# Changing a minibinder against a YdhG-like protein

The target is a YdhG-like domain-containing protein from Archangiaceae.

Target sequence: MRFRPGSDEKPRAKAASAPPPAKGSGSADEPSTIDDYIASSPKDVQAILRKVRQSIRKVLPKAEEKIKYGMPALMLDARNAVYFAAWKHHIGLYPVYRSEDPIEEELAPYRDAKDTLKFPLNKPIPYDLIERVVAFLVKRPGRAKK

Starting binder: MSLFFFLFLRRVRRELRSYIDELFGGESAEYRERMLERLIRKVARGRMTYQDAIIYIIVESFRKAQ

The predicted pose of the binder on its target:
């Protein structure tokens, strides 16, 4: 399930609501595969999502792919995965724990809420950095510092 | 319950509270506490891993903002 209607808390003070999306009956259907997740996204976002998936798979060519919590997951091991998702204005990558590795200097522009990375859709996506982040996560898949 | 598991759950609670407080700071303390307790129960029962609970908090916060 991808682009649900935008934030109900409208950062636009009194703007009229966006047109409603087509509504399913009852709960929204969760895509069952990453292919289905990507296909349900806007077309311009689909190309980005395919490249993000490809960047992760380059590091994890044999990883099991799943949908968990309504979004793509590639399993690092039985307990840990790397997740990515498209939101209205950005691609998210989770979880990316902090470390003392020099990569943190490159991650700083993309650090968002605790252990999340946020890549704005209106700027180039750094696919090579995503690859290096995933390679780093493979070395420390479940590590929560202190 | 073993001492290790008790200390593990205490650490998990502290960590999940940190995520919830940062990502759901606009919600009431009651709302945040209910979320925390529900997630801790699932982790304690083996229904969620620690990472699963972190991901749930992250995803739910972004869904609420949409």
């Amino acid at each position: 399930m991808r682009f649900r209607p935008g934030s109900d808390e409208k950062p636009r003070a009194k703007a009229a609501s966006a047109p409603p999306p087509a509504k399913g009956s009852g709960s929204a259907d969760e895509p069952s595969t990453i292919d289905d997740y990507i296909a349900s996204s806007p077309k311009d976002v689909q190309a980005i999502l395919r490249k993000v998936r490809q960047s992760i798979r380059k590091v994890l060519p044999k990883a099991e792919e799943k949908i968990k919590y309504g979004m793509p997951a590639l399993m690092l091991d039985a307990r840990n995965a790397v997740y990515f998702a498209a939101w209205k204005h950005h691609i998210g990558l989770y979880p990316v724990y902090r470390s003392e590795d020099p990569i943190e200097e490159e991650l700083a522009p993309y650090r968002d809420a605790k252990d999340t990375l946020k890549f704005p859709l209106n700027k180039p996506i750094p696919y090579d950095l995503i690859e290096r982040v995933v390679a780093f996560l493979v070395k420390r898949p479940g590590r929560a510092k202190k | 319950m073993s001492l290790f598991f008790f200390l593990f759950l205490r650490r998990v609670r502290r960590e999940l509270r940190s995520y919830i407080d940062e990502l759901f700071g606009g919600e009431s303390a009651e709302y945040r506490e209910r979320m925390l307790e529900r997630l801790i129960r699932k982790v304690a029962r083996g229904r969620m891993t620690y990472q699963d609970a972190i991901i749930y908090i992250i995803v739910e916060s972004f869904r609420k903002a949409q």

Every structure here, and every gain, loss or tie in binding, is a computational estimate rather than a measurement.

1. Q: Do Q51Y and D52R, in the binder's third helix, reduce binding to the target? A: Yes, predicted binding falls sharply, and the starting design stays the running best. Binder Q51 hydrogen-bonds to the backbone of target A81, while binder D52 forms a salt bridge with target K68. The mutant cannot be placed reliably, so its contacts are unknown. Putting a positive charge beside a lysine is a plausible cost, though the bulky tyrosine could also be responsible.

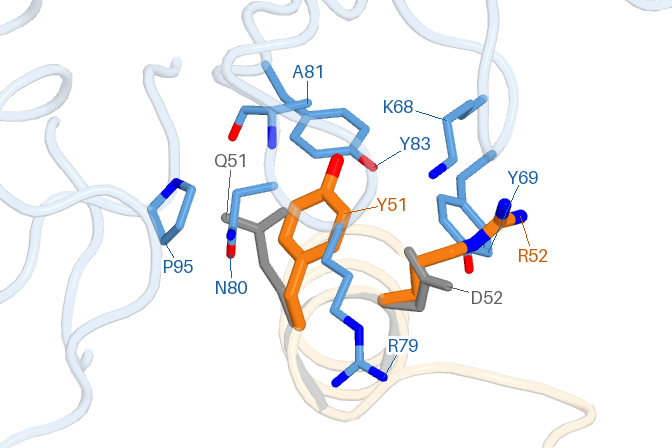
Q51Y and D52R overlaid on the earlier pose near target K68, Y69, N80 and A81, with old side chains gray, new ones orange and target residues blue. Each close-up shows one of several predicted models, with close polar atoms joined by dashes; only those that persist from model to model count as bonds in the text.

2. Q: Would S18Q in the first helix, with Q51S and I55F in the third, count as affinity-maturing changes? A: No, predicted affinity erodes badly, and they are dropped. Binder S18 only grazes target K114, but binder Q51 rests against target N80 and P95, and binder I55 nestles among target Y69, Y83, Y94 and P95. No dependable pose emerges for the mutant. A rigid phenylalanine ring may fit poorly among those tyrosines, or serine may be too short to stand in for glutamine.

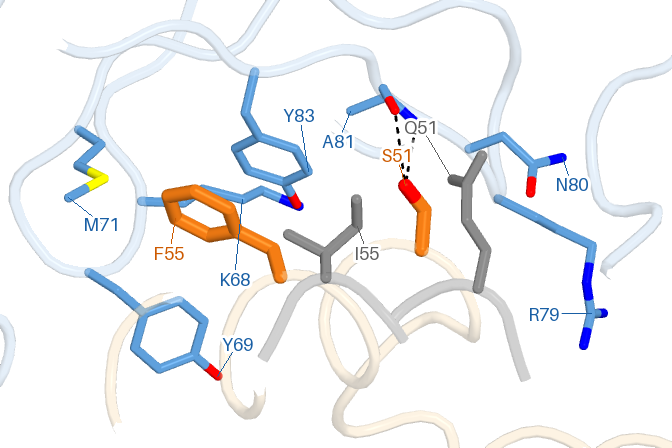
I55F and Q51S, shown with target Y69, N80, A81 and Y83.

3. Q: Are E22S in the first helix, with I55M and F62E in the third, likely to strengthen binding? A: Yes, predicted binding improves, and this mutant becomes the running best. Binder F62 simply lay against target W87, H90 and Y94. Glutamate still touches W87 and Y94 and adds hydrogen bonds to H90 and Y94, suggesting that this aromatic patch rewards a partner for its polar groups. Binder M55 keeps the target's tyrosines but leaves its P95, and binder S22 preserves a hydrogen bond to the backbone of target K114. The pose also shifts, and no single change can claim the gain.

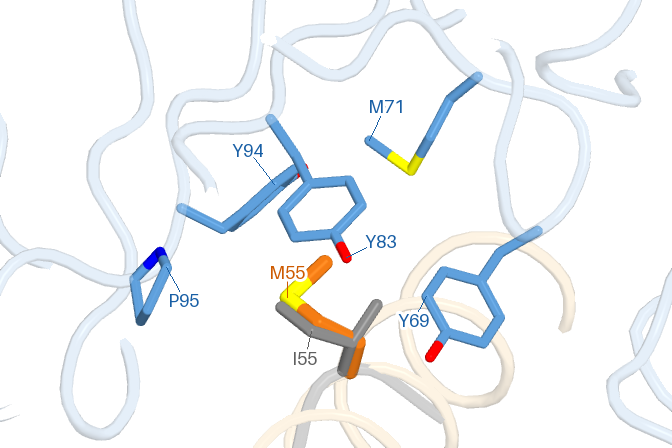
I55M among target Y69, Y83, Y94 and P95, with the old binder overlaid on the new pose.

4. Q: Could M55W, Y56R and I58Y, all in the third helix, boost the binder's hold on the target? A: No, modelled binding is far weaker, and the running best stands. Binder W55 adds contact with target M71 and P95, binder Y58 hydrogen-bonds to the backbone of target K114 and D115, and position 56 has no lasting contact either way. But as the binder moves, its E62 stops packing against target Y94 and its R63 leaves target W87. The larger rings may win their contacts by displacing the rest of the helix.

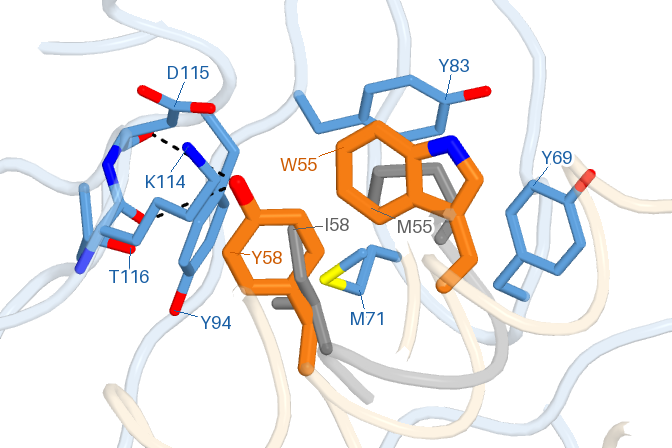
M55W and I58Y beside target Y69, M71, Y94, K114 and D115.

5. Q: Do Y19R and S22E in the first helix, with Y50L in the third, reduce binding? A: No, predicted binding holds, though without a gain the changes are not kept. Binder R19 replaces tyrosine's hydrogen bond to target D115 with a salt bridge, and binder E22 retains the bond to the backbone of target K114. Y50L gives up only a glancing touch on target A144. Exchanging one polar link for another on this target loop may be an even trade.

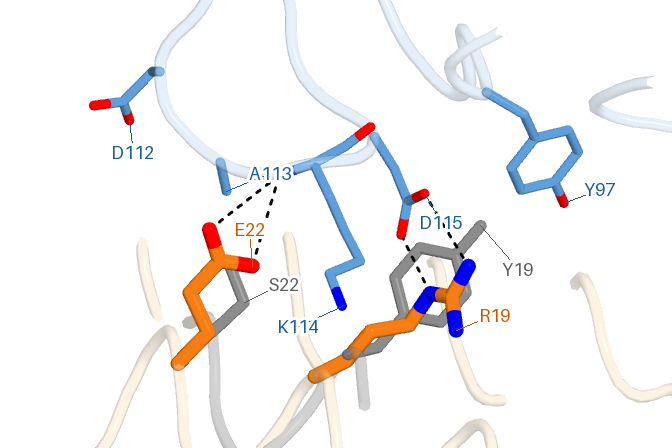
Y19R and S22E next to target A113, K114 and D115.

6. Q: Would L23N in the first helix and E37R in the second mature the binder's affinity? A: Yes, computed affinity rises, and both join the running best. Binder N23 sits against target A113 just as leucine did, and position 37 makes no stable contact before or after, so these contacts alone do not explain the gain. In the shifted pose, however, binder E15 forms a salt bridge and binder S18 a hydrogen bond with target K114, while binder I58 leaves target T116. Better engagement of that lysine may be the benefit, and either change could be behind it.

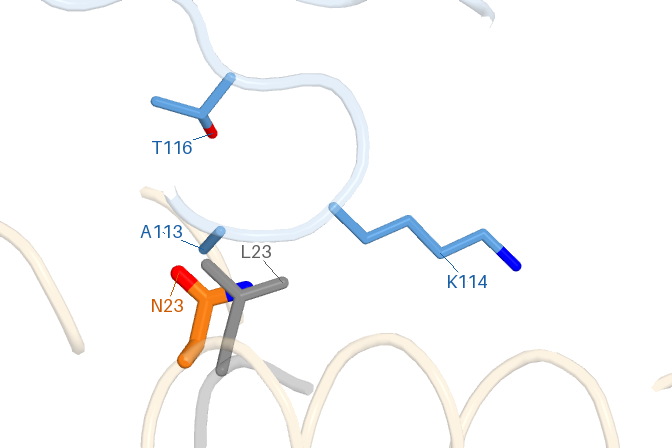
L23N with target A113, K114 and T116.

7. Q: Is the combination of N23Y, Y56F and E62T likely to strengthen binding? A: No, it is predicted to weaken it greatly and is set aside. Binder Y23 gains hydrogen bonds to target T116 and the K114 backbone, and Y56F loses only a faint contact with target F3. In the running best, binder E62 hydrogen-bonds to target H90 and Y94 and forms a salt bridge with target K118. Threonine keeps just the packing against target W87, a loss that probably outweighs the new bonds.

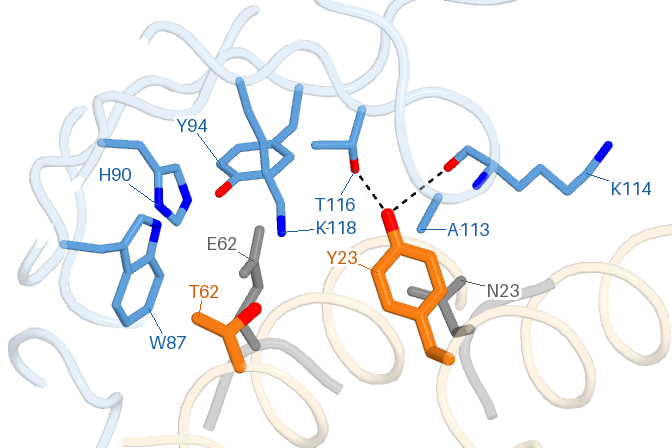
E62T and N23Y, shown with target W87, H90, Y94, K114, T116 and K118.

8. Q: Could S22E and E62I boost binding? A: No, expected binding drops steeply, and neither is kept. Binder I62 still lies against target W87 and Y94, but its hydrocarbon side chain cannot form hydrogen bonds or pair with target K118. Binder E22 holds on to the backbone of target K114, although binder E15 loses its salt bridge to that lysine. Packing alone seems insufficient at position 62, with the caveat that S22E may contribute.

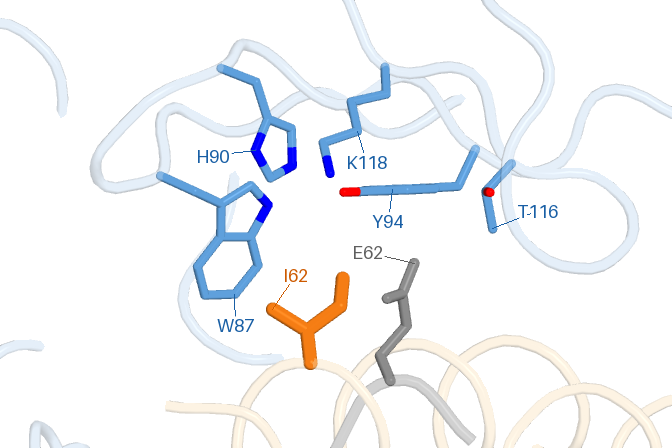
E62I facing target W87, H90, Y94 and K118.

9. Q: Do Y19H, S22E and the third-helix change V59G reduce binding? A: No, binding is predicted to stay about level, leaving the running best in place. Binder H19 preserves the hydrogen bond to target D115, and binder E22 the one to the backbone of target K114. Binder V59 rested on target F3 and M71, whereas glycine only skims target M71 and W87. New packing from binder M48, T49 and Q51 onto target Y69, R79 and N80, respectively, may compensate.

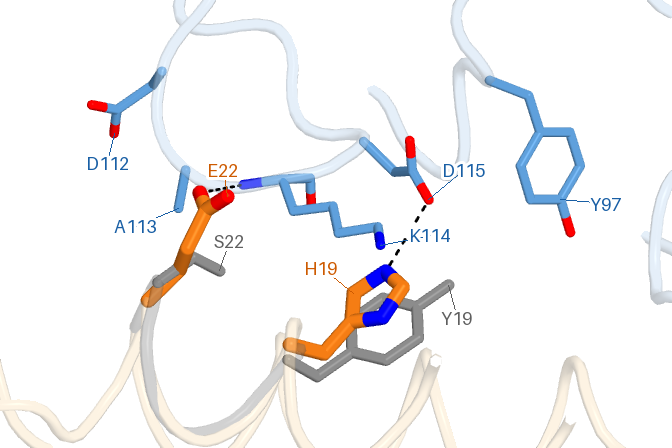
Y19H and S22E alongside target A113, K114 and D115.

10. Q: Would S22E, M55I and V59G be considered affinity-maturing? A: No, modelled affinity stays flat, and they are not carried forward. Binder E22 again keeps its backbone hydrogen bond, and glycine again gives up valine's packing. Binder I55 touches the same target tyrosines as methionine and regains target P95. This suggests that either medium-sized hydrophobic side chain can serve at position 55.

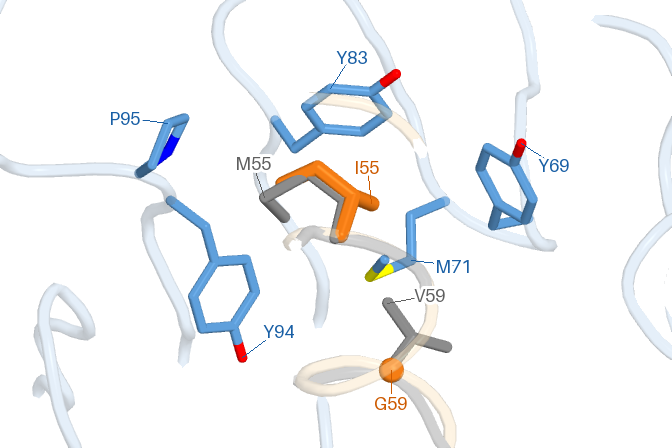
M55I and V59G near target Y69, M71, Y83 and Y94, with the old binder overlaid on the new pose.

11. Q: Are F8Y and S22E, both in the first helix, likely to strengthen binding? A: No, predicted binding is much weaker, and the pair is discarded. Neither phenylalanine nor tyrosine at binder position 8 makes lasting contact with the target. Binder E22 lacks serine's contact with target A113 but still bonds to the backbone of target K114, as it does in mutants that hold level. The pose moves, yet the contacts do not explain this result.

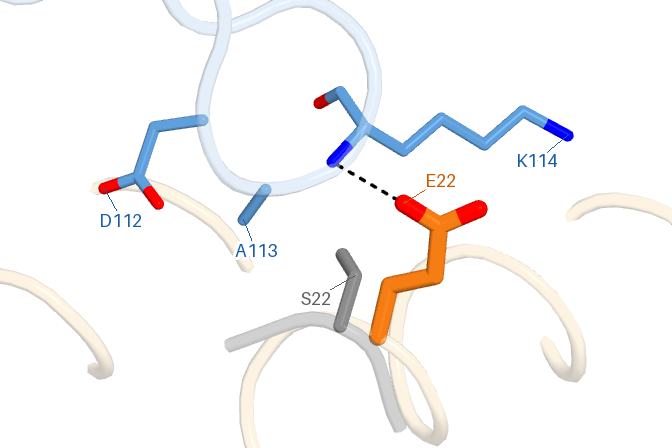
S22E beside target D112, A113 and K114.

12. Q: Could D52E and E62S tighten the binder's grip? A: No, computed binding falls a long way, so the running best is unchanged. Binder E52 keeps its charge and still leans on target Y69, but loses aspartate's hydrogen bond to it. Binder S62 touches only target W87, presumably being too short to reach target H90, Y94 and K118. Polar links disappear at both ends of the third helix, and either loss could matter.

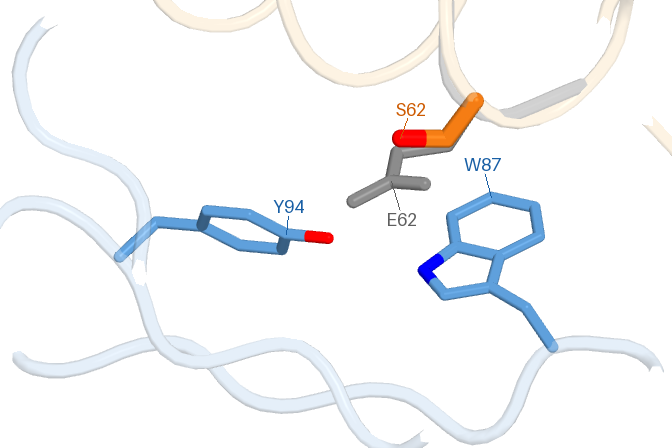
E62S with target W87 and Y94, the old binder overlaid on the new pose.

13. Q: Do M55N, I58L and V59W reduce binding? A: Yes, the predicted loss is large, and all are dropped. These binder positions form a hydrophobic face, with M55 against the target's tyrosine cluster, I58 against target Y94 and V59 against target F3 and M71. The mutant's placement is too uncertain to read contacts from. A polar asparagine may suit the cluster poorly, and tryptophan may crowd the space that valine occupied.

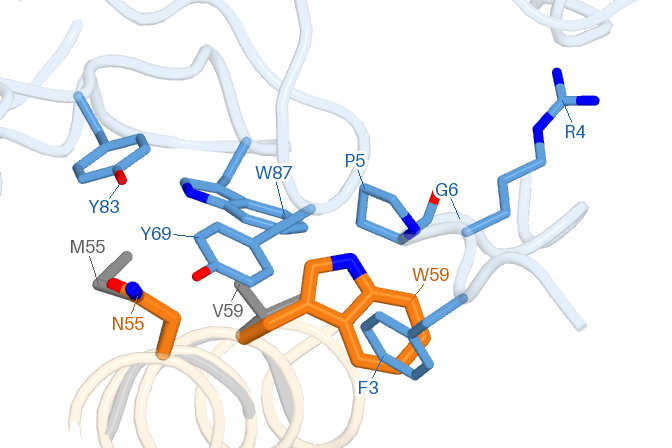
V59W and M55N overlaid on the earlier pose, near target F3, Y69, Y83 and W87.

14. Q: Would I58N, V59F and E62Y mature affinity? A: No, expected affinity erodes severely, and the running best stays. The changes make binder position 58 polar where it met target Y94, enlarge position 59 beside target M71, and remove the charge that paired with target K118. Any of these could hurt, and without a trustworthy structure of the mutant complex the cause remains open.

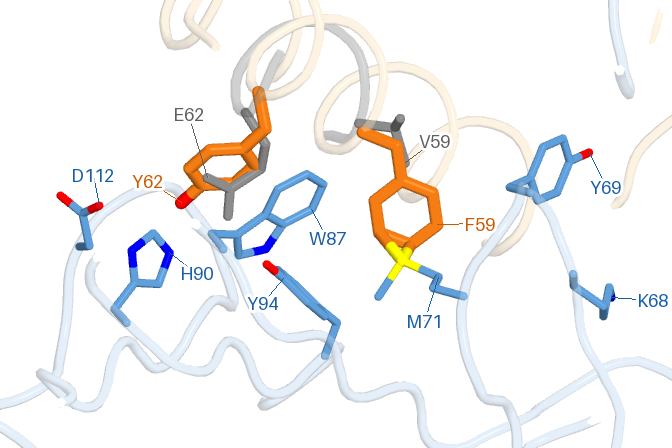
E62Y and V59F, shown with target M71, W87, H90 and Y94.

15. Q: Are V12A and S18E in the first helix, with E60T in the third, likely to strengthen binding? A: No, the prediction is roughly neutral, and they are not adopted. Binder positions 12 and 60 have no persistent target contact in either form. Binder E18 makes a salt bridge with target K114 in place of serine's hydrogen bond, but binder E15 loses its own bridge there. The lysine appears simply to switch partners.

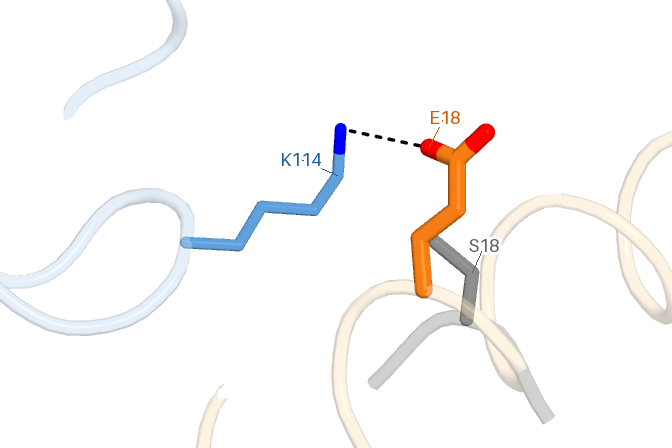
S18E next to target K114.

16. Q: Could V59W, E62M and, at the binder's tail, Q66R boost binding? A: No, modelled binding is greatly reduced, and none is retained. Binder W59 hydrogen-bonds to the backbone of target Y69, but binder D52 loses its hold on that residue. Binder M62 preserves packing without glutamate's polar links. Where binder Q66 rested on target W87, arginine brings a positive charge close to target K88. Displacement, lost bonds and repulsion may all contribute.

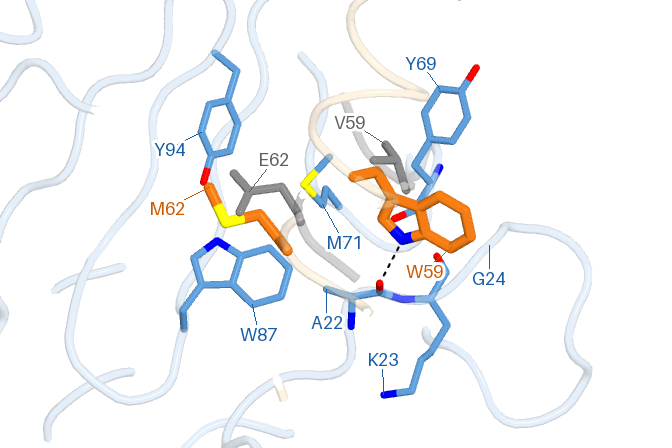
V59W and E62M among target Y69, M71, W87 and Y94.

17. Q: Do S22R and E62D reduce binding? A: Yes, predicted binding is far lower, and the running best remains. Binder D62 keeps the negative charge and hydrogen-bonds to target W87 and Y94, but no longer links to target H90 or K118. Binder R22 loses the backbone bond to target K114, and binder E15 and S18 lose their polar links to it too. Aspartate may be too short, though placing arginine beside a lysine could be just as costly.

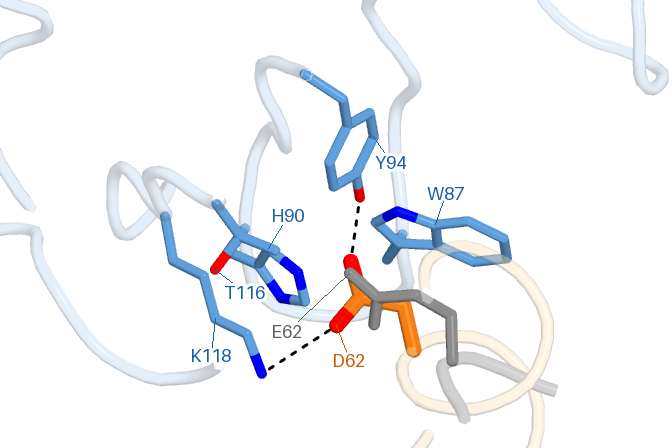
E62D facing target W87, H90, Y94 and K118.

The best design overall is mutant 6, which carries E22S, L23N, E37R, I55M and F62E. It is predicted to bind far better than the starting design, with a confidently modelled interface.

Final binder: MSLFFFLFLRRVRRELRSYIDSNFGGESAEYRERMLRRLIRKVARGRMTYQDAIMYIIVESERKAQ

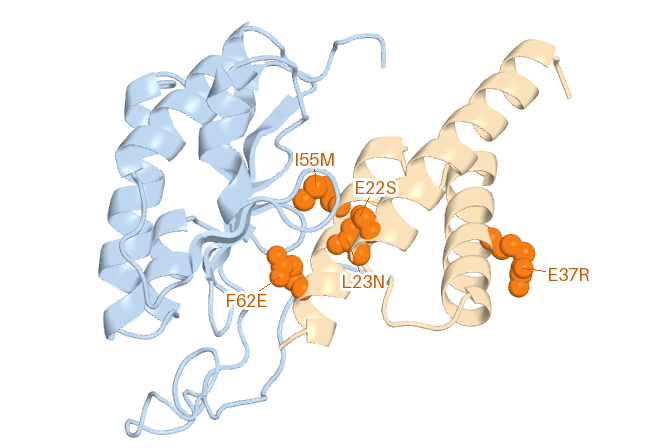
The whole final complex, with the target pale blue, the binder pale orange and the side chains that differ from the start as orange spheres.

What does this target want from a binder? The predictions most consistently favor glutamate at binder position 62, where it lies against target W87 and Y94 and reaches target H90 and K118. Every mutant that replaces it fares far worse, even with aspartate, although each also carries other changes. Along the same helix, they favor methionine or isoleucine at 55 for the target's tyrosine cluster, isoleucine at 58 against target Y94, and aspartate at 52 to hydrogen-bond with target Y69. Position 59 appears to tolerate valine or glycine, while binder R63 and Q66 rest on target W87.

On the first helix, the predictions favor polar partners for the target's A113 to D115 loop: an acid at 15 or 18 for target K114, a hydrogen-bond donor at 19 for target D115, and a residue such as serine at 22 to bond with the loop's backbone, with asparagine beside it at 23. They disfavor combinations that put aromatic rings at binder positions 55 or 59, or arginine near target K68 or K88. Extra contacts appear to help little when they come at the expense of the network around binder E62.